# Designing a minibinder for bacterial NADH dehydrogenase

Our target is a bacterial NADH dehydrogenase: MAGNSFSKARESIIPLLQAAQSEFGFLPNEVMEAIARFLRVPPAQIQGVASFYSQFRYEAPGKHRVTVCRGTACHVRGSGRVVDELTMWLGIKPQETSTDGLFTLETVACVGSCALAPLMVVDGKVHGRQTPATARKTMEKISMAESEANHGDKEDAV

Our starting binder is: GFDIEKDVKKVVKMLAEMGDEFKDKGKELLKKMKKYRKKKKKDESKEIIIIIVLKVILKYAKKYKKTDDPEMKEDAKEFIKDNLEMLIKELA

In silico complex, binder last:
């Protein structure tokens, strides 16, 4: 294996990207460029490695994080329809954040909670046996609460 | 704000437990960080990389302490040494 320096730099790419995402919540371009400069590798190499792994996020997360399980058991029970409904309601694709900054939609592989499939996790709270209708109602409830908080926090003379 | 000083102290403490070479490197890191902290102008890119690299070094130092596998211990030490040397250069 030629070039110990090159081999060592490659071994640090994933650990540094993971630490960056843990610290900042996502991978801004300036952070990835700093890692590239530190390791003395081309920025394109950092971006290529990061994009190969689905764990990395490139946008700041929205205020509310919505995760739908897409593993095989959840898929058979209709998680695809839940994802489709949320995509239409939010106007975004999975792994995107709504333009108002309120919601980030994510999908993940199922990790074995078959009895509760299909799962939707909202801000860490697990919602089992989801349908398009229940998922949409949960999003509507959150969106309504955010709108009321904005109006309720204003001290208008009107 | 990142609390770089807290992370530096954690790293230096763990390096001291890894042998004299790493104890000496930890003292050098601490000295370089004190000098860096006194600079009036600070590079944001450098601040970012300091935070990230300290977190990674700490993670691997914890791995070193927890594993009984000699090969894994040596791999962790080599990883820490390489990144620590690069970090000290960034602080120069």
């Amino acid at each position: 294996m030629a070039g110990n320096s090159f081999s060592k730099a490659r071994e640090s790419i994933i650990p540094l990207l993971q630490a960056a995402q843990s610290e900042f919540g996502f991978l801004p371009n300036e952070v990835m460029e700093a890692i590239a400069r530190f390791l003395r590798v081309p920025p394109a190499q950092i971006q290529g490695v990061a994009s190969f792994y689905s764990q990395f996020r490139y946008e700041a997360p929205g205020k509310h994080r919505v995760t739908v399980c897409r593993g095989t058991a959840c898929h058979v029970r209709g998680s695809g329809r839940v994802v489709d409904e949320l995509t239409m309601w939010l106007g975004i694709k999975p792994q995107e954040t709504s333009t108002d900054g309120l919601f980030t939609l994510e999908t993940v592989a199922c990790v074995g909670s078959c009895a509760l499939a299909p799962l939707m996790v909202v801000d860490g709270k697990v919602h089992g046996r989801q349908t398009p209708a229940t998922a949409r109602k949960t999003m509507e409830k959150i969106s309504m609460a955010e709108s009321e908080a904005n109006h309720g926090d204003k001290e208008d003379a009107v | 704000g990142f609390d770089i000083e807290k992370d530096v102290k954690k790293v230096v403490k763990m390096l001291a437990e890894m042998g004299d070479e790493f104890k000496d490197k930890g003292k050098e890191l601490l000295k370089k960080m004190k000098k860096y902290r006194k600079k009036k102008k600070k590079d944001e890119s450098k601040e970012i990389i300091i935070i990230i690299v300290l977190k990674v070094i700490l993670k691997y130092a914890k791995k070193y302490k927890k594993t009984d596998d000699p090969e894994m211990k040596e791999d962790a030490k080599e990883f820490i040494k390489d990144n620590l040397e690069m970090l000290i250069k960034e602080l120069a």

Every structure and every shift in binding we discuss comes from a computer's prediction, with nothing measured at the bench.

## 1. Positions 45 and 53

We begin in the binder's third helix with Ser45→Glu and Val53→Phe, and predicted binding is sharply reduced. Glu45 turns a hydrogen bond to target Arg37 into a salt bridge, which looks reasonable. Phe53 keeps valine's contact with target Phe38 and reaches target Leu16, but the binder's Ile52 loses target Phe24. The bulky ring may be crowding the interface. The starting design remains the current lead.

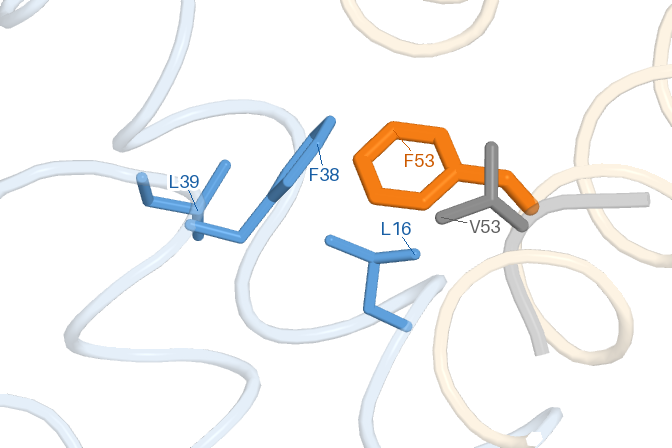
Val53→Phe near target Leu16, Phe38 and Leu39, with the old side chain gray, the new one orange and target residues blue. In every panel, a dashed line is a polar contact in that particular model; only those that persist from model to model count as bonds in the text.

## 2. Positions 78 and 79

With Glu78→Lys and Phe79→Ala, in the fourth helix, computed binding goes down. Glu78 only grazed target Lys8, but Phe79 rested on target Ser12 and Pro15, and neither replacement makes a lasting contact. The binder's Asn83 also loses its hydrogen bond to target Ser12, so this edge probably loosens without the ring.

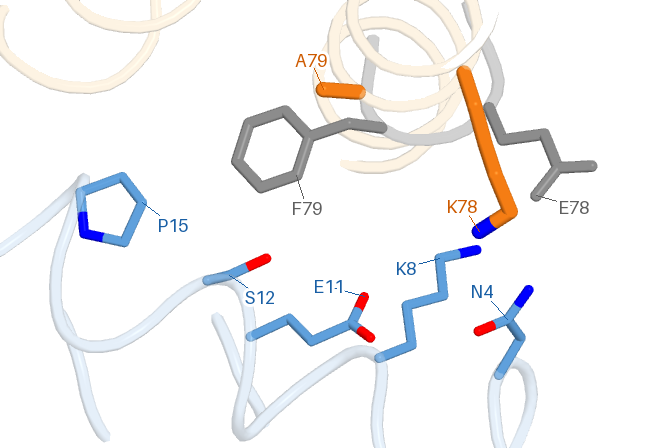
Phe79→Ala and Glu78→Lys beside target Lys8, Ser12 and Pro15.

## 3. Positions 2, 49, 79 and 82

Next come Phe2→Gly, Ile49→Lys, Phe79→Leu and Asp82→Glu, and predicted affinity is far lower. The binder can no longer be placed reliably, so we can only reason from the old contacts. Ile49 sat against target Ile35 and Phe38, an oily spot where a charge would be costly. That makes lysine one suspect among four changes.

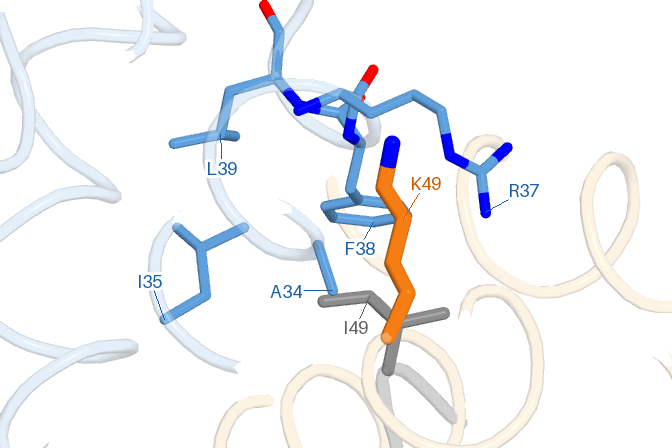
Ile49→Lys, laid onto the earlier design's pose, near target Ala34, Ile35 and Phe38.

## 4. Positions 55 and 60

The variant carrying Lys55→Glu and Tyr60→Trp comes out behind in the prediction. Lys55 brushed target Ala19 and Glu23, and its replacement puts a negative charge next to that glutamate. Meanwhile, tryptophan only skims target Pro15, where tyrosine lay snugly. Repulsion and poorer packing could both contribute.

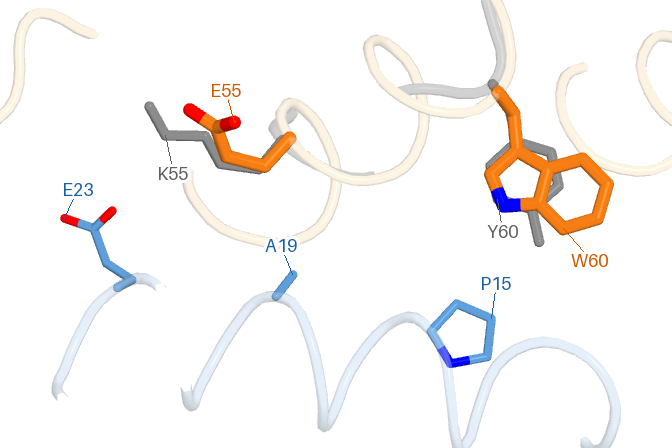
Lys55→Glu and Tyr60→Trp with target Pro15, Ala19 and Glu23.

## 5. Positions 46, 49, 55 and 87

Together, Lys46→Tyr, Ile49→Tyr, Lys55→Asp and Leu87→Gly are expected to reduce affinity greatly. No dependable arrangement of the complex emerges. Tyrosine may fit poorly where Ile49 met target Ile35 and Phe38, aspartate could repel target Glu23, and glycine tends to weaken a helix. We cannot separate these possibilities.

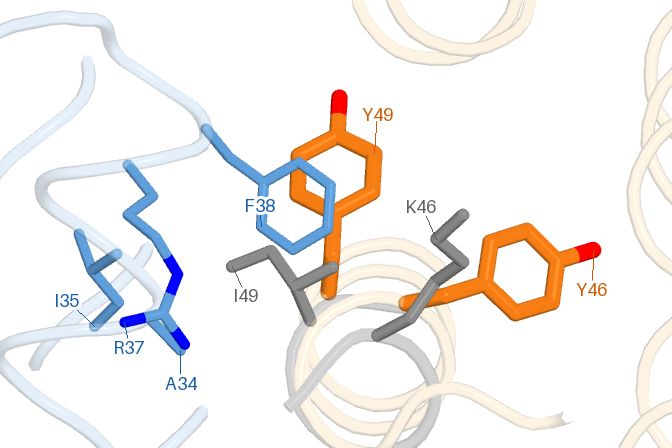
Ile49→Tyr and Lys46→Tyr near target Ile35, Arg37 and Phe38.

## 6. Positions 56 and 79

Now take Val56→Tyr and Phe79→Asn: predicted binding is reduced. Tyrosine keeps valine's contacts with target Pro15 and Leu16, whereas asparagine gives up the ring's hold on target Ser12 and Pro15. As with alanine, a smaller residue at 79 leaves that patch, a plausible cause, though tyrosine may share the blame.

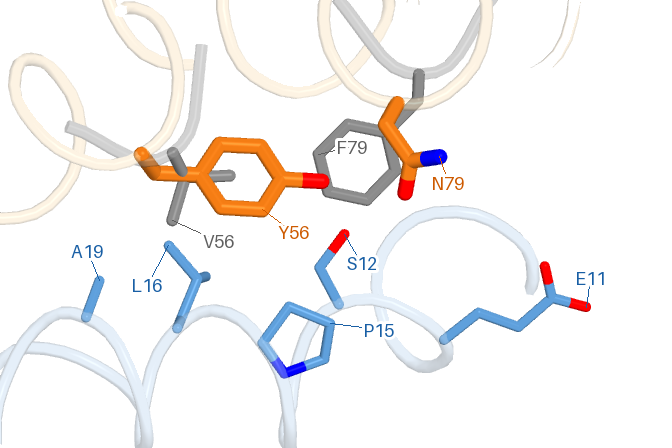
Val56→Tyr and Phe79→Asn facing target Ser12, Pro15 and Leu16.

## 7. Positions 44, 48, 59 and 87

With Glu44→Ile, Ile48→Trp, Lys59→Met and Leu87→Ile, computed binding goes down steeply. Yet several details look favorable: a repulsion from target Glu30 disappears, Trp48 retains target Phe24, Glu30 and Val31, and Ile87 settles against target Phe38. Against that, the binder's Asn83 loses its hydrogen bond and its Lys89 nears the like-charged target Arg40. The contacts don't fully explain so large a drop.

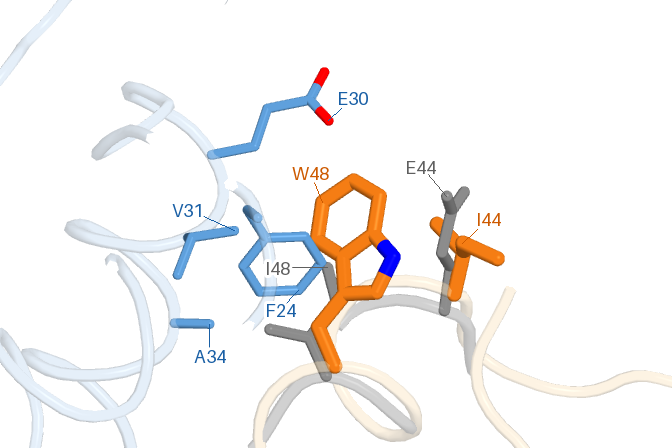
Ile48→Trp and Glu44→Ile near target Phe24, Glu30 and Val31.

## 8. Positions 2 and 52

With Phe2→Ala and Ile52→Leu, predicted binding is improved. Alanine actually surrenders the first helix's contacts with target Glu23 and Phe24. At 52, leucine keeps target Ala20 and Ile35, and trades target Leu16 and Phe24 for Ala19. Leucine branches farther from the backbone and favors helices, so it may sit more comfortably here, although the changes come as a pair. This variant becomes the current lead.

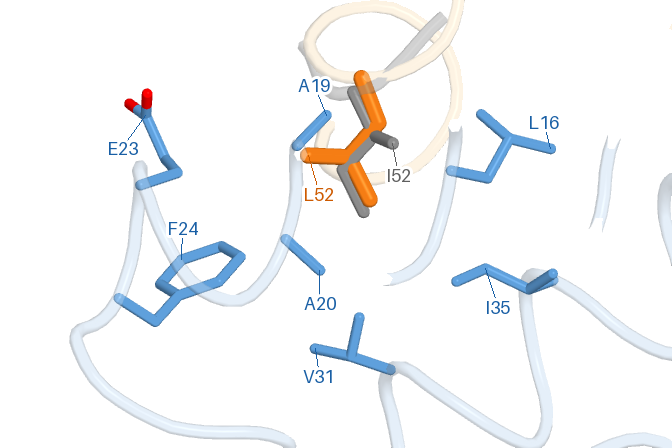
Ile52→Leu among target Leu16, Ala19, Ala20, Phe24 and Ile35.

## 9. Positions 79 and 83

For Phe79→Met with Asn83→Arg, predicted affinity is lower than the current lead's. Arginine keeps the hydrogen bond to target Ser12 and adds one to the backbone of target Lys8. But methionine makes only glancing contact, and the binder's Tyr60 and Met86 let go of target Pro15 and Leu39, respectively. The added bond apparently fails to repay the lost packing.

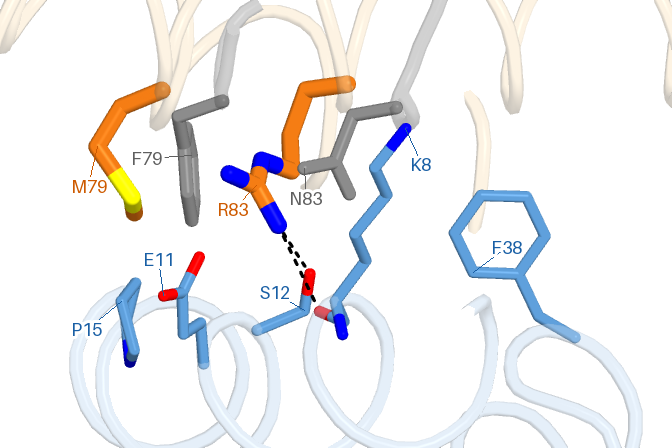
Asn83→Arg and Phe79→Met beside target Lys8, Ser12 and Pro15.

## 10. Positions 74 and 76

Glu74→Lys and Ala76→Ser leave predicted binding essentially unchanged. Neither of these fourth-helix positions holds a steady contact with the target, before or after, which is probably why even a charge reversal matters little. We keep the current lead.

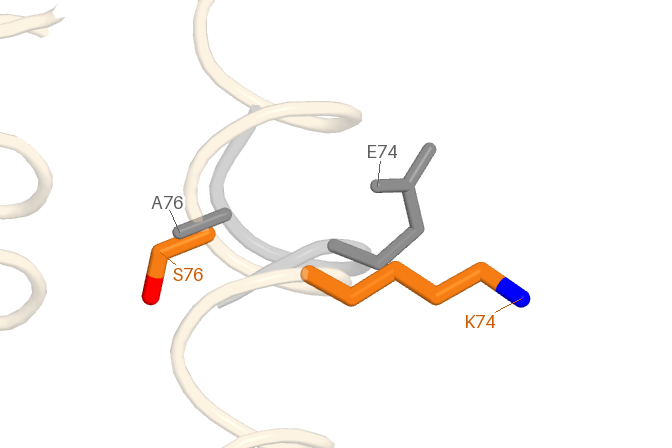
Glu74→Lys and Ala76→Ser, with no target residue close enough to be drawn.

## 11. Positions 51 and 55

With Ile51→Leu and Lys55→His, computed binding stays about level. Leucine leans more fully on target Glu23 than isoleucine did, while histidine brushes it just as lysine did. This rim seems tolerant of modest changes, and neither is carried forward.

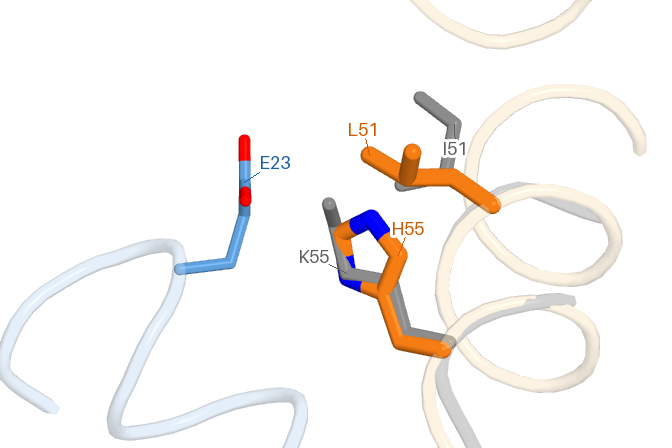
Ile51→Leu and Lys55→His next to target Glu23.

## 12. Positions 44 and 45

The pair Glu44→Arg and Ser45→Glu comes out ahead in the prediction. Glu45 replaces serine's hydrogen bond to target Arg37 with a salt bridge and rests on target Ala34, which the binder's Ile49 now also meets. Arg44 has no stable partner, but its charge may suit the nearby target Glu30. This becomes the current lead. Notice that Glu45 also appeared in our first variant, which points to Phe53 as the likelier problem there.

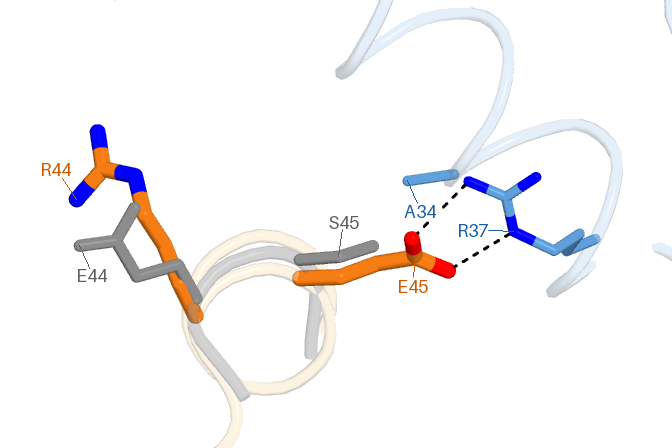
Ser45→Glu and Glu44→Arg with target Ala34 and Arg37.

## 13. Positions 49 and 60

Ile49→Gly with Tyr60→Phe is expected to reduce affinity substantially. Phenylalanine still covers target Pro15. Glycine, however, abandons target Ile35 and Phe38 and scarcely reaches target Ala34, probably leaving a hollow in the hydrophobic center. A new salt bridge from the binder's Arg44 to target Glu30 does not make up the difference.

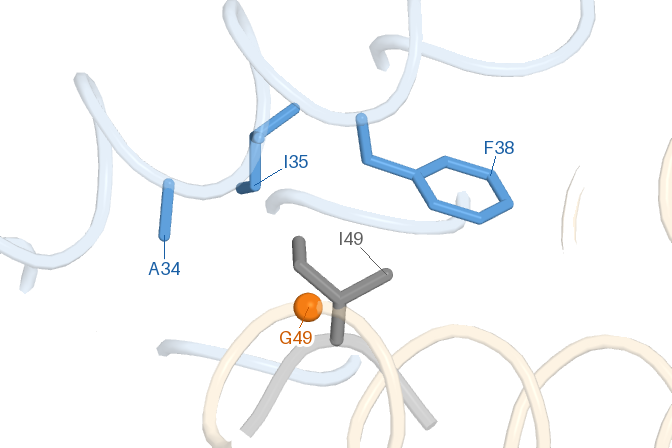
Ile49→Gly opposite target Ala34, Ile35 and Phe38.

## 14. Positions 49, 52, 60 and 82

Combine Ile49→Leu, Leu52→Met, Tyr60→Asp and Asp82→Gln, and predicted affinity is much lower. The binder's position becomes uncertain. Both residues that met target Ile35 change shape, the ring on target Pro15 is gone, and so is the charge that paired with target Lys8. Even the conservative swaps cannot be cleared in this company.

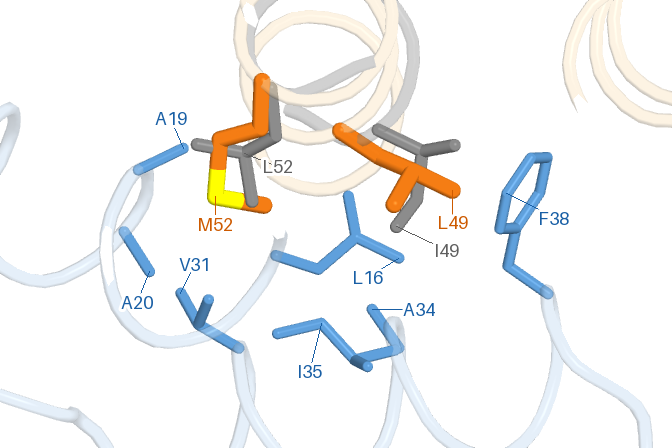
Leu52→Met and Ile49→Leu near target Ala20, Ile35 and Phe38.

## 15. Positions 48 and 52

With Ile48→Phe and Leu52→Lys, computed binding falls a long way. Again there is no trustworthy placement. Leu52 nestled among target Ala19, Ala20 and Ile35, none of which can balance a lysine's charge. Phenylalanine may also be too bulky where Ile48 met target Phe24 and Val31.

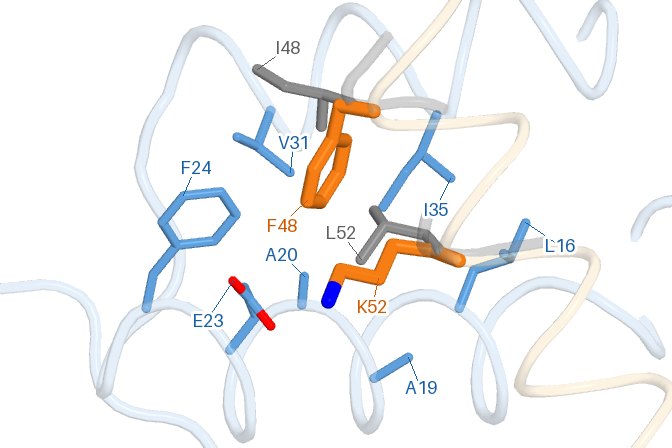
Leu52→Lys and Ile48→Phe near target Ala19, Ala20, Phe24, Val31 and Ile35.

## 16. Positions 53 and 90

For Val53→Ile and Glu90→Val, predicted binding is reduced. Both positions still touch target Phe38, and the binder gains contacts with target Glu23 and Glu30. But its Ile48 loses target Phe24, Tyr60 loses target Pro15, and Asn83 loses target Ser12. Perhaps extra bulk at 53 shifts the binder, as we suspected with phenylalanine.

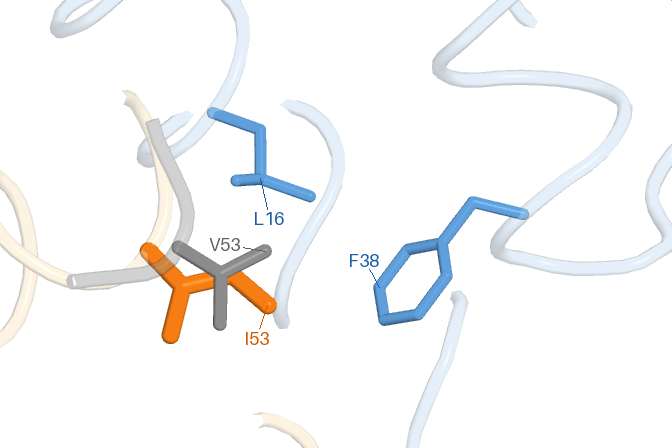
Val53→Ile beside target Leu16 and Phe38.

## 17. Positions 51 and 79

Ile51→Met and Phe79→Met give about the same predicted affinity as the current lead, which we keep. Met51 goes from grazing target Glu23 to lying against both it and Phe24. Met79 retains target Glu11 but loses target Ser12 and Pro15. A gain and a loss may be cancelling.

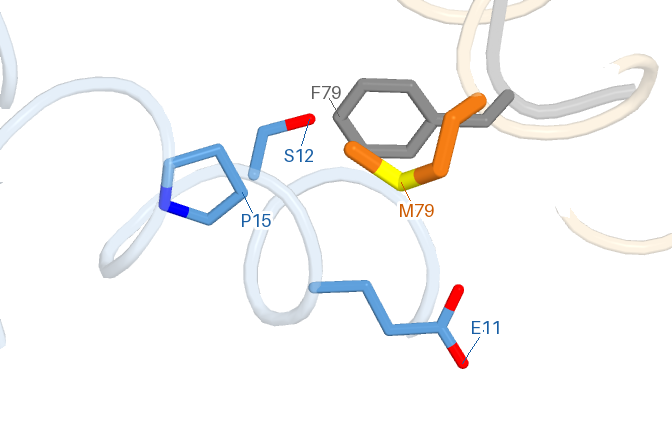
Phe79→Met near target Glu11, Ser12 and Pro15.

## 18. Positions 3, 31, 51 and 82

With Asp3→Glu, Lys31→Arg, Ile51→Met and Asp82→Asn, computed binding goes up. Positions 3 and 31, in the first two helices, make no lasting target contact. Met51 sits more firmly on target Glu23, yet two salt bridges disappear: binder position 82 to target Lys8, and binder Lys55 to target Glu23. Packing at 51 may help, but the contacts leave the gain largely unexplained. All four changes are carried forward.

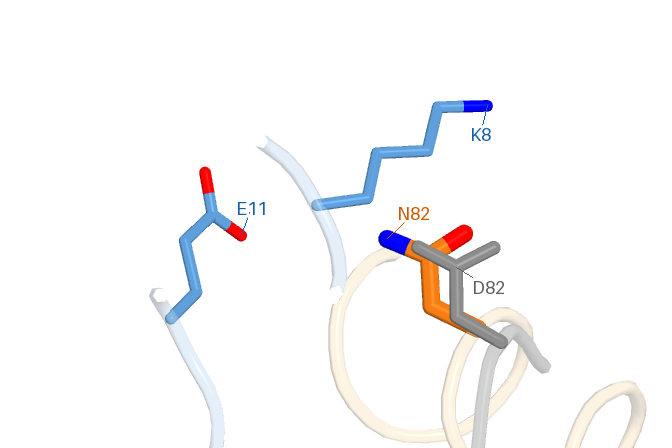
Asp82→Asn beside target Lys8 and Glu11.

## What this target wants

That last variant is the best overall, far ahead of the start in predicted binding and with a confidently modelled interface: GAEIEKDVKKVVKMLAEMGDEFKDKGKELLRKMKKYRKKKKKDREKEIIIMLVLKVILKYAKKYKKTDDPEMKEDAKEFIKNNLEMLIKELA

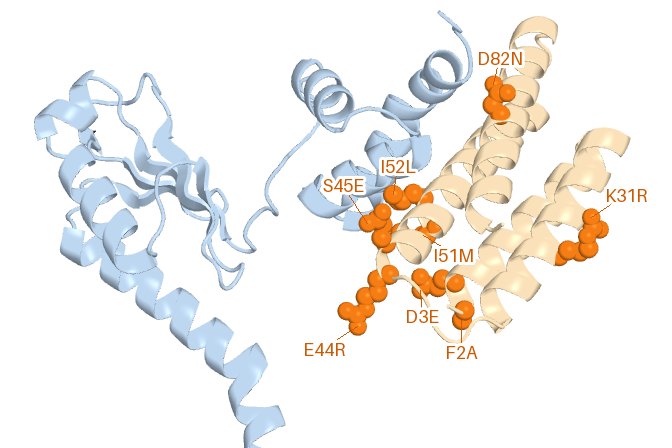
The final complex, with the target pale blue, the binder pale orange and side chains that differ from the start as orange spheres.

The predictions favor a center of moderately sized aliphatic side chains on the binder's third helix. Ile48 meets target Phe24 and Val31; Ile49 meets target Ala34, Ile35 and Phe38; Leu52 meets target Ala19, Ala20 and Ile35; Val53 meets target Phe38; and Val56 meets target Pro15 and Leu16.

Around that center, they favor the binder's aromatic Tyr60 and Phe79 on target Pro15, its Met51 on target Glu23, and its Met86 and Glu90 against target Phe38. At the edges, binder Glu45 supplies a negative charge for target Arg37, and binder Asn83 a hydrogen bond to target Ser12. The salt bridge to target Lys8 appears dispensable.

What should we avoid? Predicted binding fell in variants that replaced Ile49, charged position 52, enlarged 48, 53 or 56, put a small residue at 79, or placed an acid at 55, near target Glu23. Since every variant combined changes, these preferences remain inferences, but they suggest preserving a close hydrophobic fit and tuning the chemistry at its rim.